# An antibody Fv against the exclusion-determining protein

The target was the exclusion-determining protein of the Pseudomonas syringae group.

Target sequence: MLNDTTDALRDPAYFSPGEGYEFFQQNAGKYLGIDTRNGTILYVHRIRKGQVDVVALTMDDWTNCEVEGTNIFRLYTKYSDVPRLEIKTPWAERWYDTIGAMKHKQYSTPRPFSMYVAEHIEKLERDNNIHIPKVS

Starting Fv, with heavy (HC) and light (LC) chains each numbered sequentially: VH: EVQLVESGGDLVKPGGSLKLSCAASRFTFSDYTMSWVRQTPDKRLEWVATIFPGRGKTYYPDSVKGRFTISRDNAKNTLYLQMSSLRSEDTAMYYCARDNIVSMDYWGQGTSVTVSS VL: DVVMTQTPLSLPVSLGDQASISCRSSQSLDADDDEQPLHWYLQKPGQSPKVLMYKATNRASGVSDRFSGSGSGTDFTLKISRVEAEDLGVYFCSQDLNDKDTFGAGTKLELK

Predicted structure:
């Protein structure tokens, strides 16, 4: 499920994370990936069977990050439905610093990343007869 | 492909100082964590410093903390290692490395530092 | 500091042999997740180190599927299914738990 969702969303012009720029927290059903060339961030959280949150971010879609302890990374979004993303990772400080360094740089995609993701989610829902709630 | 070119290695006496440079090209230097790793004459690898992008948070092992300073100039795509109070055990080949979030995915060719009386 | 112990330190092989290299950490590299902060590097003769495997089991770009990594906690293994001449060199494991990288002493893969 996580791999199927993330694989369906990969595209060199929108979301193509480099090696080491993806993290799967499989025991919690969570994924975080960043594309440092296109300036796109993807968060996927499988909450339970048939309920998967998919959050597409560009630099204007979030406000700040934090690290709790040594291993909890959080990113605060401007989406009211998902105001905070959280993963547990041994690389929490590296995620914090890497995403923080991207915040004030200019990026672009051919079309808005959120639109690209929304179209692909619709296709996944149709093709697999499942529901993936949209985030706003 | 990523290119990292170290320079500034030399023969120095114990207690001396030396500044190494690493010229980075063919990637967006300011997006990446950068590290220095040394290889001693017995071929062992030892991490010596890391600097994060942006604000430049730095990390060192106890063996060099207080003696070595990593820095970067994002405008010049250059990484530095300022070494002071050098000891014979600092004799090594010093590599510049680019970090992705989890590993050092590209390494330079190295520059040789010898600390000897 | 986490001490990484590699065995063997020297591994003589014939081309086509299967090879197995062990890396053991002085403390568990497990966190509350599935991904291990354990990596493998290959230093070919006359060259600088190059990433081979990351997060214990993931091959770096361009690395042959003859390489596989396994393990968790304190015990990790790198396997080569059929050794080729291009595989000769020194293999290092490393860990980066808590942003304090340490390396094993290396395993030299060499012809008999």
């Amino acid at each position: 499920m996580l791999n199927d969702t993330t694989d369906a969303l990969r595209d060199p012009a929108y979301f193509s994370p480099g090696e080491g720029y993806e993290f799967f927290q499989q025991n919690a059903g969570k994924y975080l990936g960043i594309d440092t060339r296109n300036g796109t961030i993807l968060y996927v959280h499988r909450i339970r069977k048939g309920q998967v949150d998919v959050v597409a971010l560009t630099m204007d879609d979030w406000t700040n990050c934090e690290v709790e302890g040594t291993n909890i990374f959080r990113l605060y979004t401007k989406y009211s439905d998902v105001p905070r993303l959280e993963i547990k990772t041994p690389w929490a400080e590296r995620w914090y610093d890497t995403i923080g360094a991207m915040k004030h740089k200019q990026y672009s995609t051919p079309r808005p990343f959120s639109m690209y993701v929304a179209e692909h989610i619709e296709k996944l829902e149709r093709d697999n007869n499942i529901h993936i709630p949209k985030v706003s | 492909e990523v290119q990292l070119v170290e320079s500034g290695g030399d023969l120095v006496k114990p207690g001396g100082s030396l500044k190494l440079s690493c010229a980075a090209s063919r990637f967006t230097f300011s997006d990446y964590t950068m590290s220095w790793v040394r290889q001693t004459p017995d071929k062992r690898l030892e991490w010596v410093a890391t600097i994060f992008p942006g604000r430049g948070k730095t990390y060192y092992p106890d063996s060099v903390k207080g003696r070595f300073t990593i820095s970067r100039d994002n405008a010049k795509n250059t990484l530095y290692l300022q070494m002071s109070s050098l000891r014979s055990e600092d004799t090594a080949m010093y590599y510049c490395a680019r970090d992705n979030i989890v590993s050092m995915d590209y390494w330079g060719q190295g520059t040789s530092v010898t600390v000897s009386s | 500091d986490v001490v990484m112990t590699q065995t063997p330190l020297s591994l003589p092989v014939s081309l086509g042999d299967q090879a197995s290299i062990s890396c053991r950490s002085s403390q568990s590299l497990d966190a509350d997740d599935d991904e291990q902060p354990l990596h493998w590097y290959l230093q070919k003769p006359g060259q600088s180190p190059k990433v081979l495997m990351y997060k214990a089991t993931n091959r770096a770009s361009g690395v042959s599927d003859r390489f596989s990594g396994s393990g968790s906690g304190t015990d990790f293994t790198l396997k080569i299914s059929r050794v080729e001449a291009e595989d000769l060199g020194v293999y290092f494991c490393s860990q980066d738990l808590n942003d304090k990288d340490t390396f094993g002493a290396g395993t030299k893969l060499e012809l008999k």

All structures and binding outcomes here were computed rather than measured.

## HC CDR2 and LC CDR1

The first trial, HC K57Y, replaced a lysine that formed a salt bridge with target E93. Judged against the starting design, our initial reference, it conferred greatly diminished predicted binding. The variant could not be placed reliably, so its contacts are unknown, though losing the charge opposite E93 may have contributed.

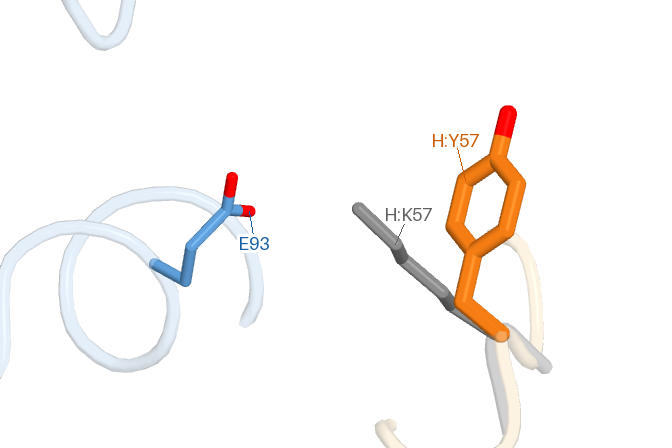
HC K57Y overlaid on the earlier pose beside target E93, with the old side chain gray, the new one orange and the target blue. Here and below, any dashes link polar atoms that lie close in one sampled model; the text goes by what most predictions agree on, which may be fewer bonds.

LC D32Q changed an aspartate that lay against target K88 in a salt bridge and hydrogen-bonded through its backbone to target N27. Relative to the reference, it sharply weakened the modelled association. No dependable pose emerged, so this trial could not separate the lost charge from the added length.

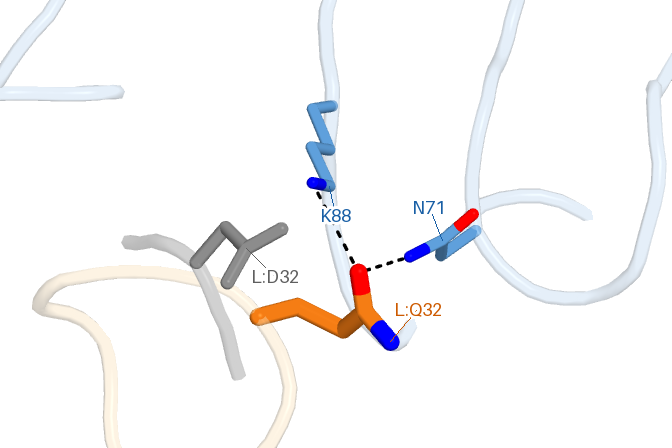
LC D32Q with target N71 and K88.

HC P53L altered a proline resting on target D97 and A101. The change was predicted to enhance affinity, and the variant became the reference. Leucine kept both contacts, reached target T98 and made a backbone hydrogen bond to D97. Replacing proline frees a backbone NH, which probably helped alongside the broader packing on the helix.

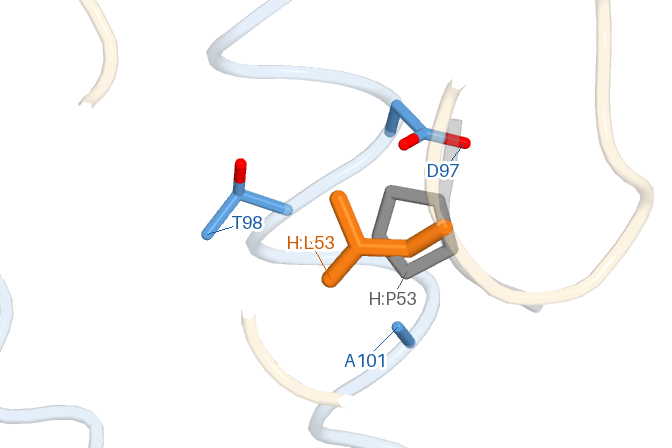
HC P53L with target D97, T98 and A101.

HC K57R exchanged the lysine paired with target E93 for arginine. The binder ended up binding worse in the prediction. Arginine bridged to both E93 and D97 of the target, but the backbone bond from HC L53 to D97 disappeared. The larger cation may have disturbed the loop's hold on that aspartate.

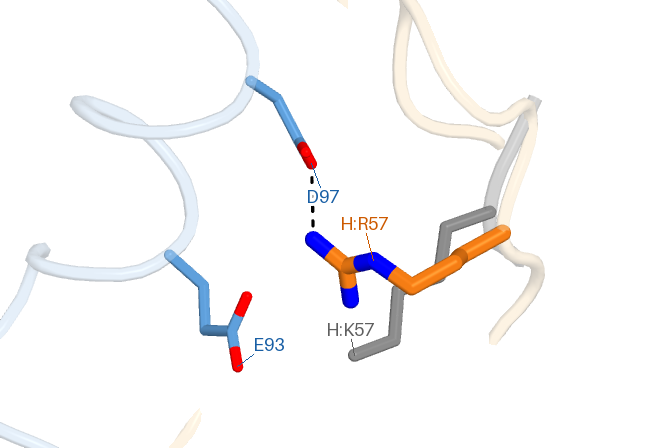
HC K57R with target E93 and D97.

## Around target W91

HC V102I added a methyl group to a CDR3 valine that sat against target W91. Compared with the reference, it conferred much poorer predicted binding. Isoleucine retained W91 and touched target G20, while HC N100 gained a backbone hydrogen bond to target R94. These contacts do not explain the loss, although space here may be tight.

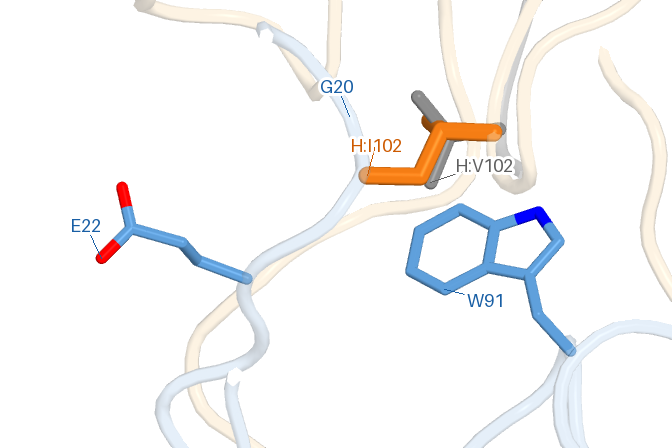
HC V102I with target G20, E22 and W91.

LC K55L replaced a lysine that also leaned on target W91. The computed association weakened severely. With no trustworthy pose, I can only suggest that a purely hydrophobic side chain was a poor substitute for lysine's flexible stem and charged tip.

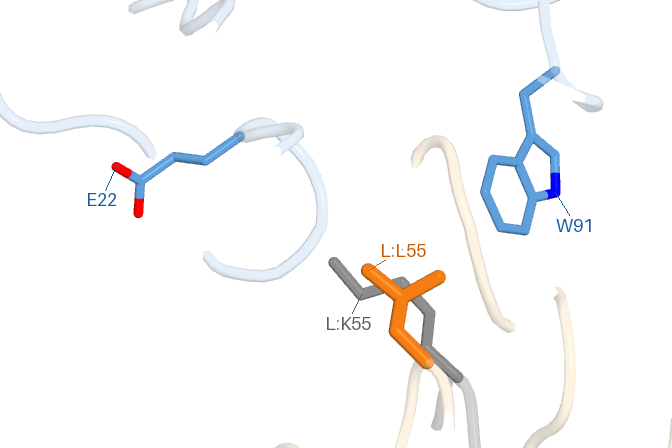
LC K55L with target E22 and W91.

## Along the target helix from E93

HC F52W enlarged a ring lying across target E93, R94 and D97. It was an affinity-reducing change in the model. Tryptophan touched the same three residues, leaving no clear cause; perhaps the bigger ring fitted the helix less comfortably.

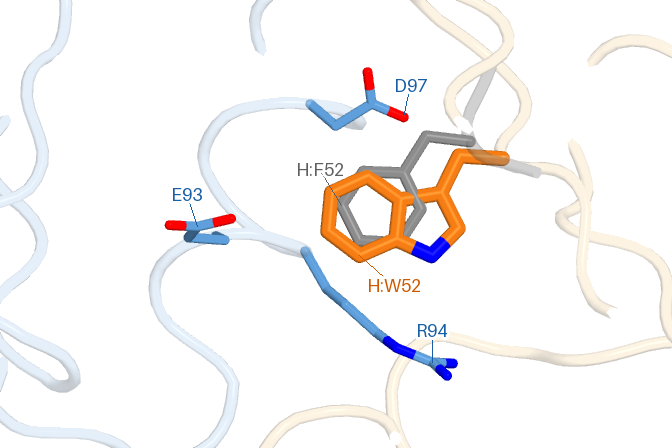
HC F52W with target E93, R94 and D97.

HC S30V changed a serine that only grazed target K105 in the reference. The binder came out with worse predicted binding. Valine made equally little contact, so the interface offered no explanation, though an exposed hydrophobic group could have been a cost.

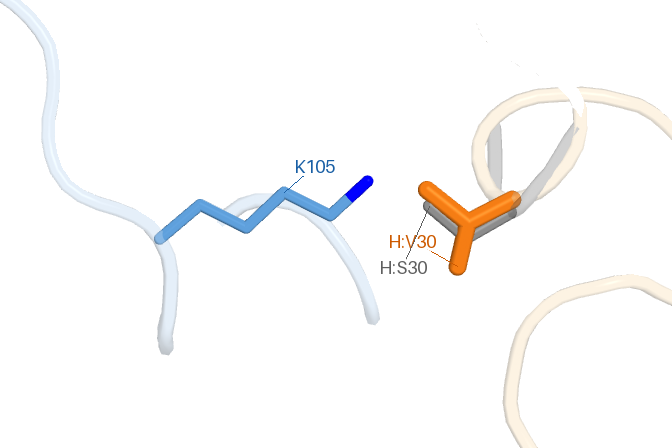
HC S30V with target K105.

HC G54H put a side chain on a glycine that had no consistent contact with the target. Judged against the reference, it conferred improved predicted binding and was carried forward with HC L53. Histidine lay against target D97, G100, A101 and H104, and its backbone hydrogen-bonded to D97. The small G100 and A101 probably left room for a ring to settle on the helix.

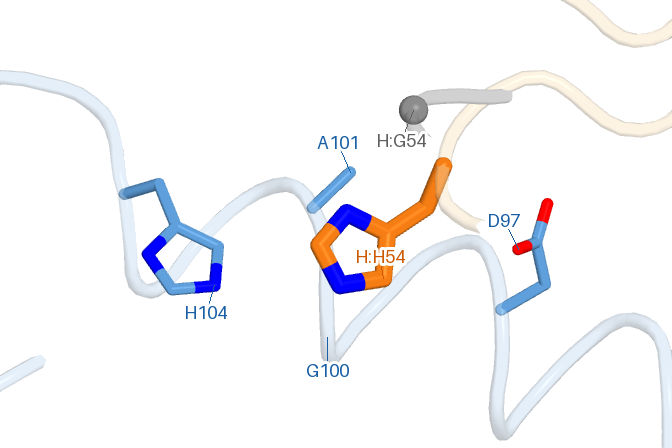
HC G54H with target D97, G100, A101 and H104.

HC R55S shortened an arginine that contacted target Y96 and made a backbone hydrogen bond to target D97. The mutation strengthened the modelled association and joined the reference. Serine gave up Y96, kept the backbone bond and added a side-chain hydrogen bond to D97. A short hydroxyl plausibly met that carboxylate with less flexibility to lose.

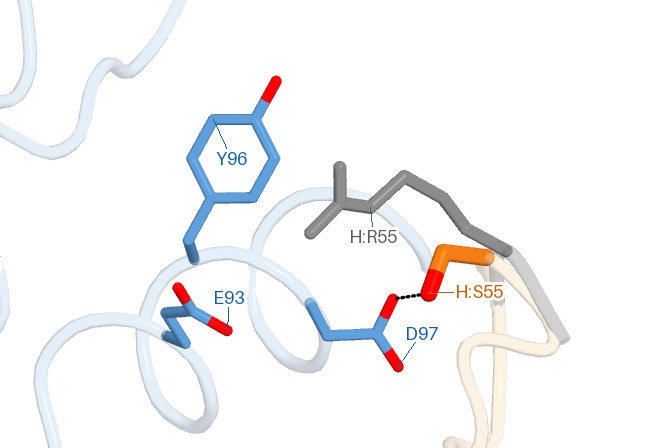
HC R55S with target E93, Y96 and D97.

## The LC loops and the tip of HC CDR2

LC P37W replaced a proline nestled against target P90 and W91. This was predicted to be a strongly affinity-reducing change. Tryptophan kept both partners, but the HC contacts shifted. HC D31 gained hydrogen bonds to target Y21 and T36, and HC Y32 met Y21, while HC L53 lost its packing against target D97 and A101, and HC H54 lost target G100. The bulk may have tilted the Fv away from the helix.

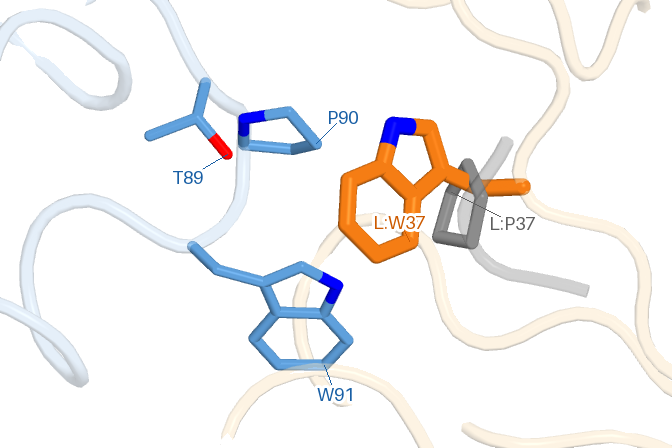
LC P37W with target T89, P90 and W91.

LC A60G trimmed an alanine that just brushed target E19. The binder was predicted to bind about as well as before, and alanine stayed. Glycine made the same faint contact, suggesting that the methyl contributed little.

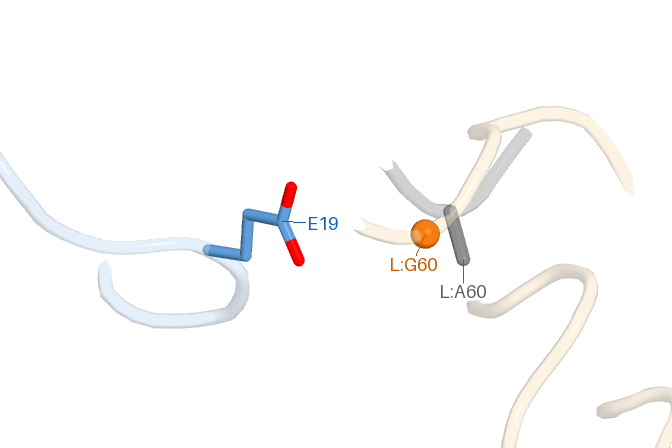
LC A60G with target E19.

HC H54Y swapped the ring covering target D97, G100 and A101. Against the reference, it conferred essentially no change in predicted binding, so histidine was retained. Tyrosine kept G100, A101 and the backbone bond to D97, but traded packing on D97 for packing and a hydrogen bond with target H104. The exchange seems to have been roughly even.

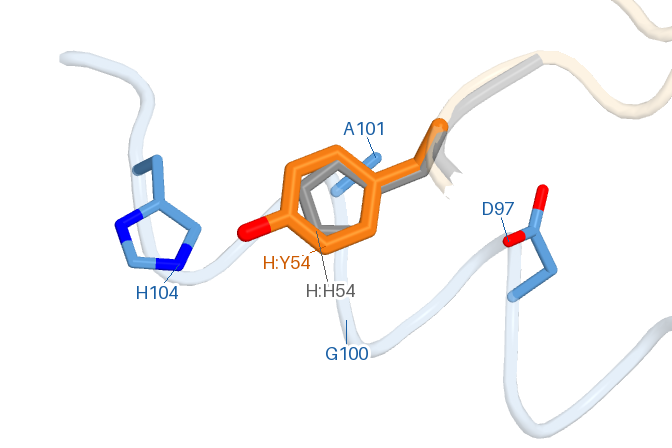
HC H54Y with target D97, G100, A101 and H104.

LC D33N neutralized an aspartate in marginal contact with target Q25, N27, K88 and T89. It did not appreciably alter the computed association and was not adopted. Asparagine made no persistent contact, consistent with a peripheral position.

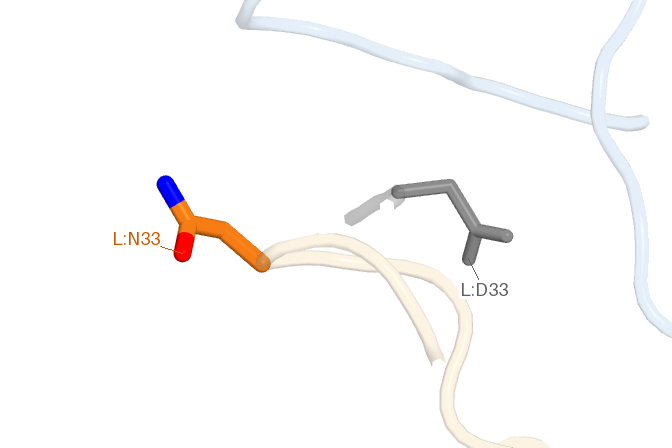
LC D33N, with the earlier binder overlaid on the new pose.

LC R59K changed an arginine that only skimmed target E19. The change was about affinity-neutral in the model, and the reference stood. Lysine preserved both the charge and the glancing contact, which probably explains the similarity.

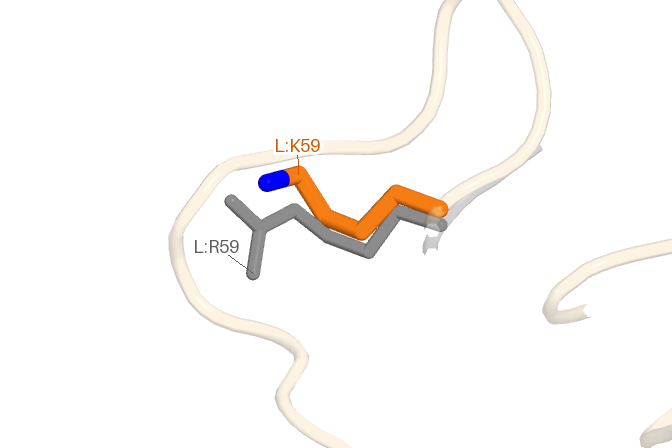
Close-up of LC R59K.

LC D32G removed the side chain salt-bridged to target K88. Predicted binding ended up about where it had been, and aspartate was kept. Glycine only lightly touched target Q25 and K88, so the bridge appeared dispensable in this reference. The earlier LC D32Q loss may therefore have reflected glutamine itself, or the different HC CDR2 present then.

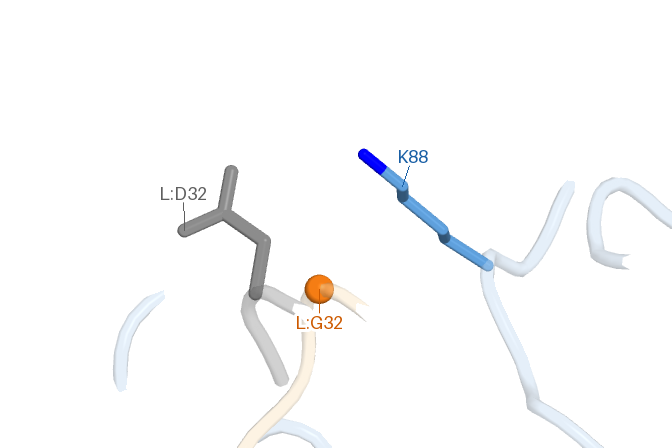
LC D32G with target K88.

LC K55F replaced a lysine that, in this reference, both lay against target W91 and hydrogen-bonded to the backbone of target E22. It conferred greatly diminished predicted binding. Phenylalanine kept W91 but lost the hydrogen bond, while HC Y32 gained contact with target Y21, and HC N100 with target E19 and G20. Taken with LC K55L, this suggests that the lysine's polar tip mattered.

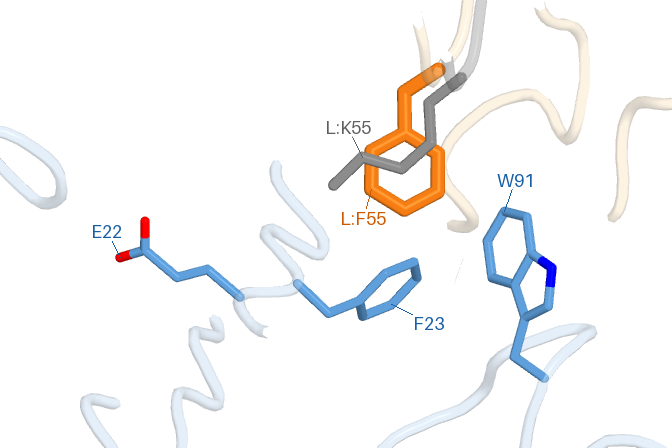
LC K55F with target E22, F23 and W91.

## The whole interface

The best design was HC P53L + G54H + R55S, predicted to bind far better than the start, with a confidently modelled interface.

Final sequence: VH: EVQLVESGGDLVKPGGSLKLSCAASRFTFSDYTMSWVRQTPDKRLEWVATIFLHSGKTYYPDSVKGRFTISRDNAKNTLYLQMSSLRSEDTAMYYCARDNIVSMDYWGQGTSVTVSS VL: DVVMTQTPLSLPVSLGDQASISCRSSQSLDADDDEQPLHWYLQKPGQSPKVLMYKATNRASGVSDRFSGSGSGTDFTLKISRVEAEDLGVYFCSQDLNDKDTFGAGTKLELK

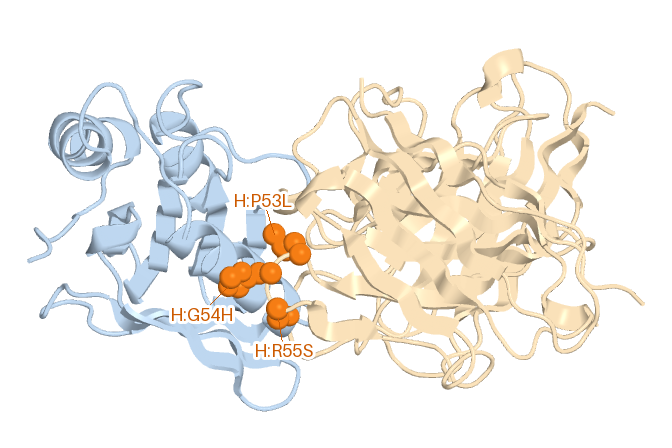
The final complex, with the target pale blue, the binder pale orange and the HC P53L + G54H + R55S side chains as orange spheres.

The predictions favor an HC CDR2 fitted closely to the target helix, with the backbone of positions 53 to 55 hydrogen-bonding to target D97. That means leucine at HC 53, a histidine or tyrosine ring at HC 54 and a small hydroxyl at HC 55. On either side, they prefer phenylalanine to tryptophan at HC 52, and lysine to arginine or tyrosine at HC 57.

Around target W91, they favor the compact HC V102 and LC P37, and a lysine at LC 55 that can also reach the target backbone. HC I101 and LC D96 contacted W91 too, and D99 of both HC and LC formed salt bridges with target R94, but these positions were not varied.

The predictions argue against added bulk beside W91, hydrophobic replacements for either tested lysine, valine at HC 30 and glutamine at LC 32. Conservative mutations at the rim, at LC 33, 59 and 60, are expected to make little difference.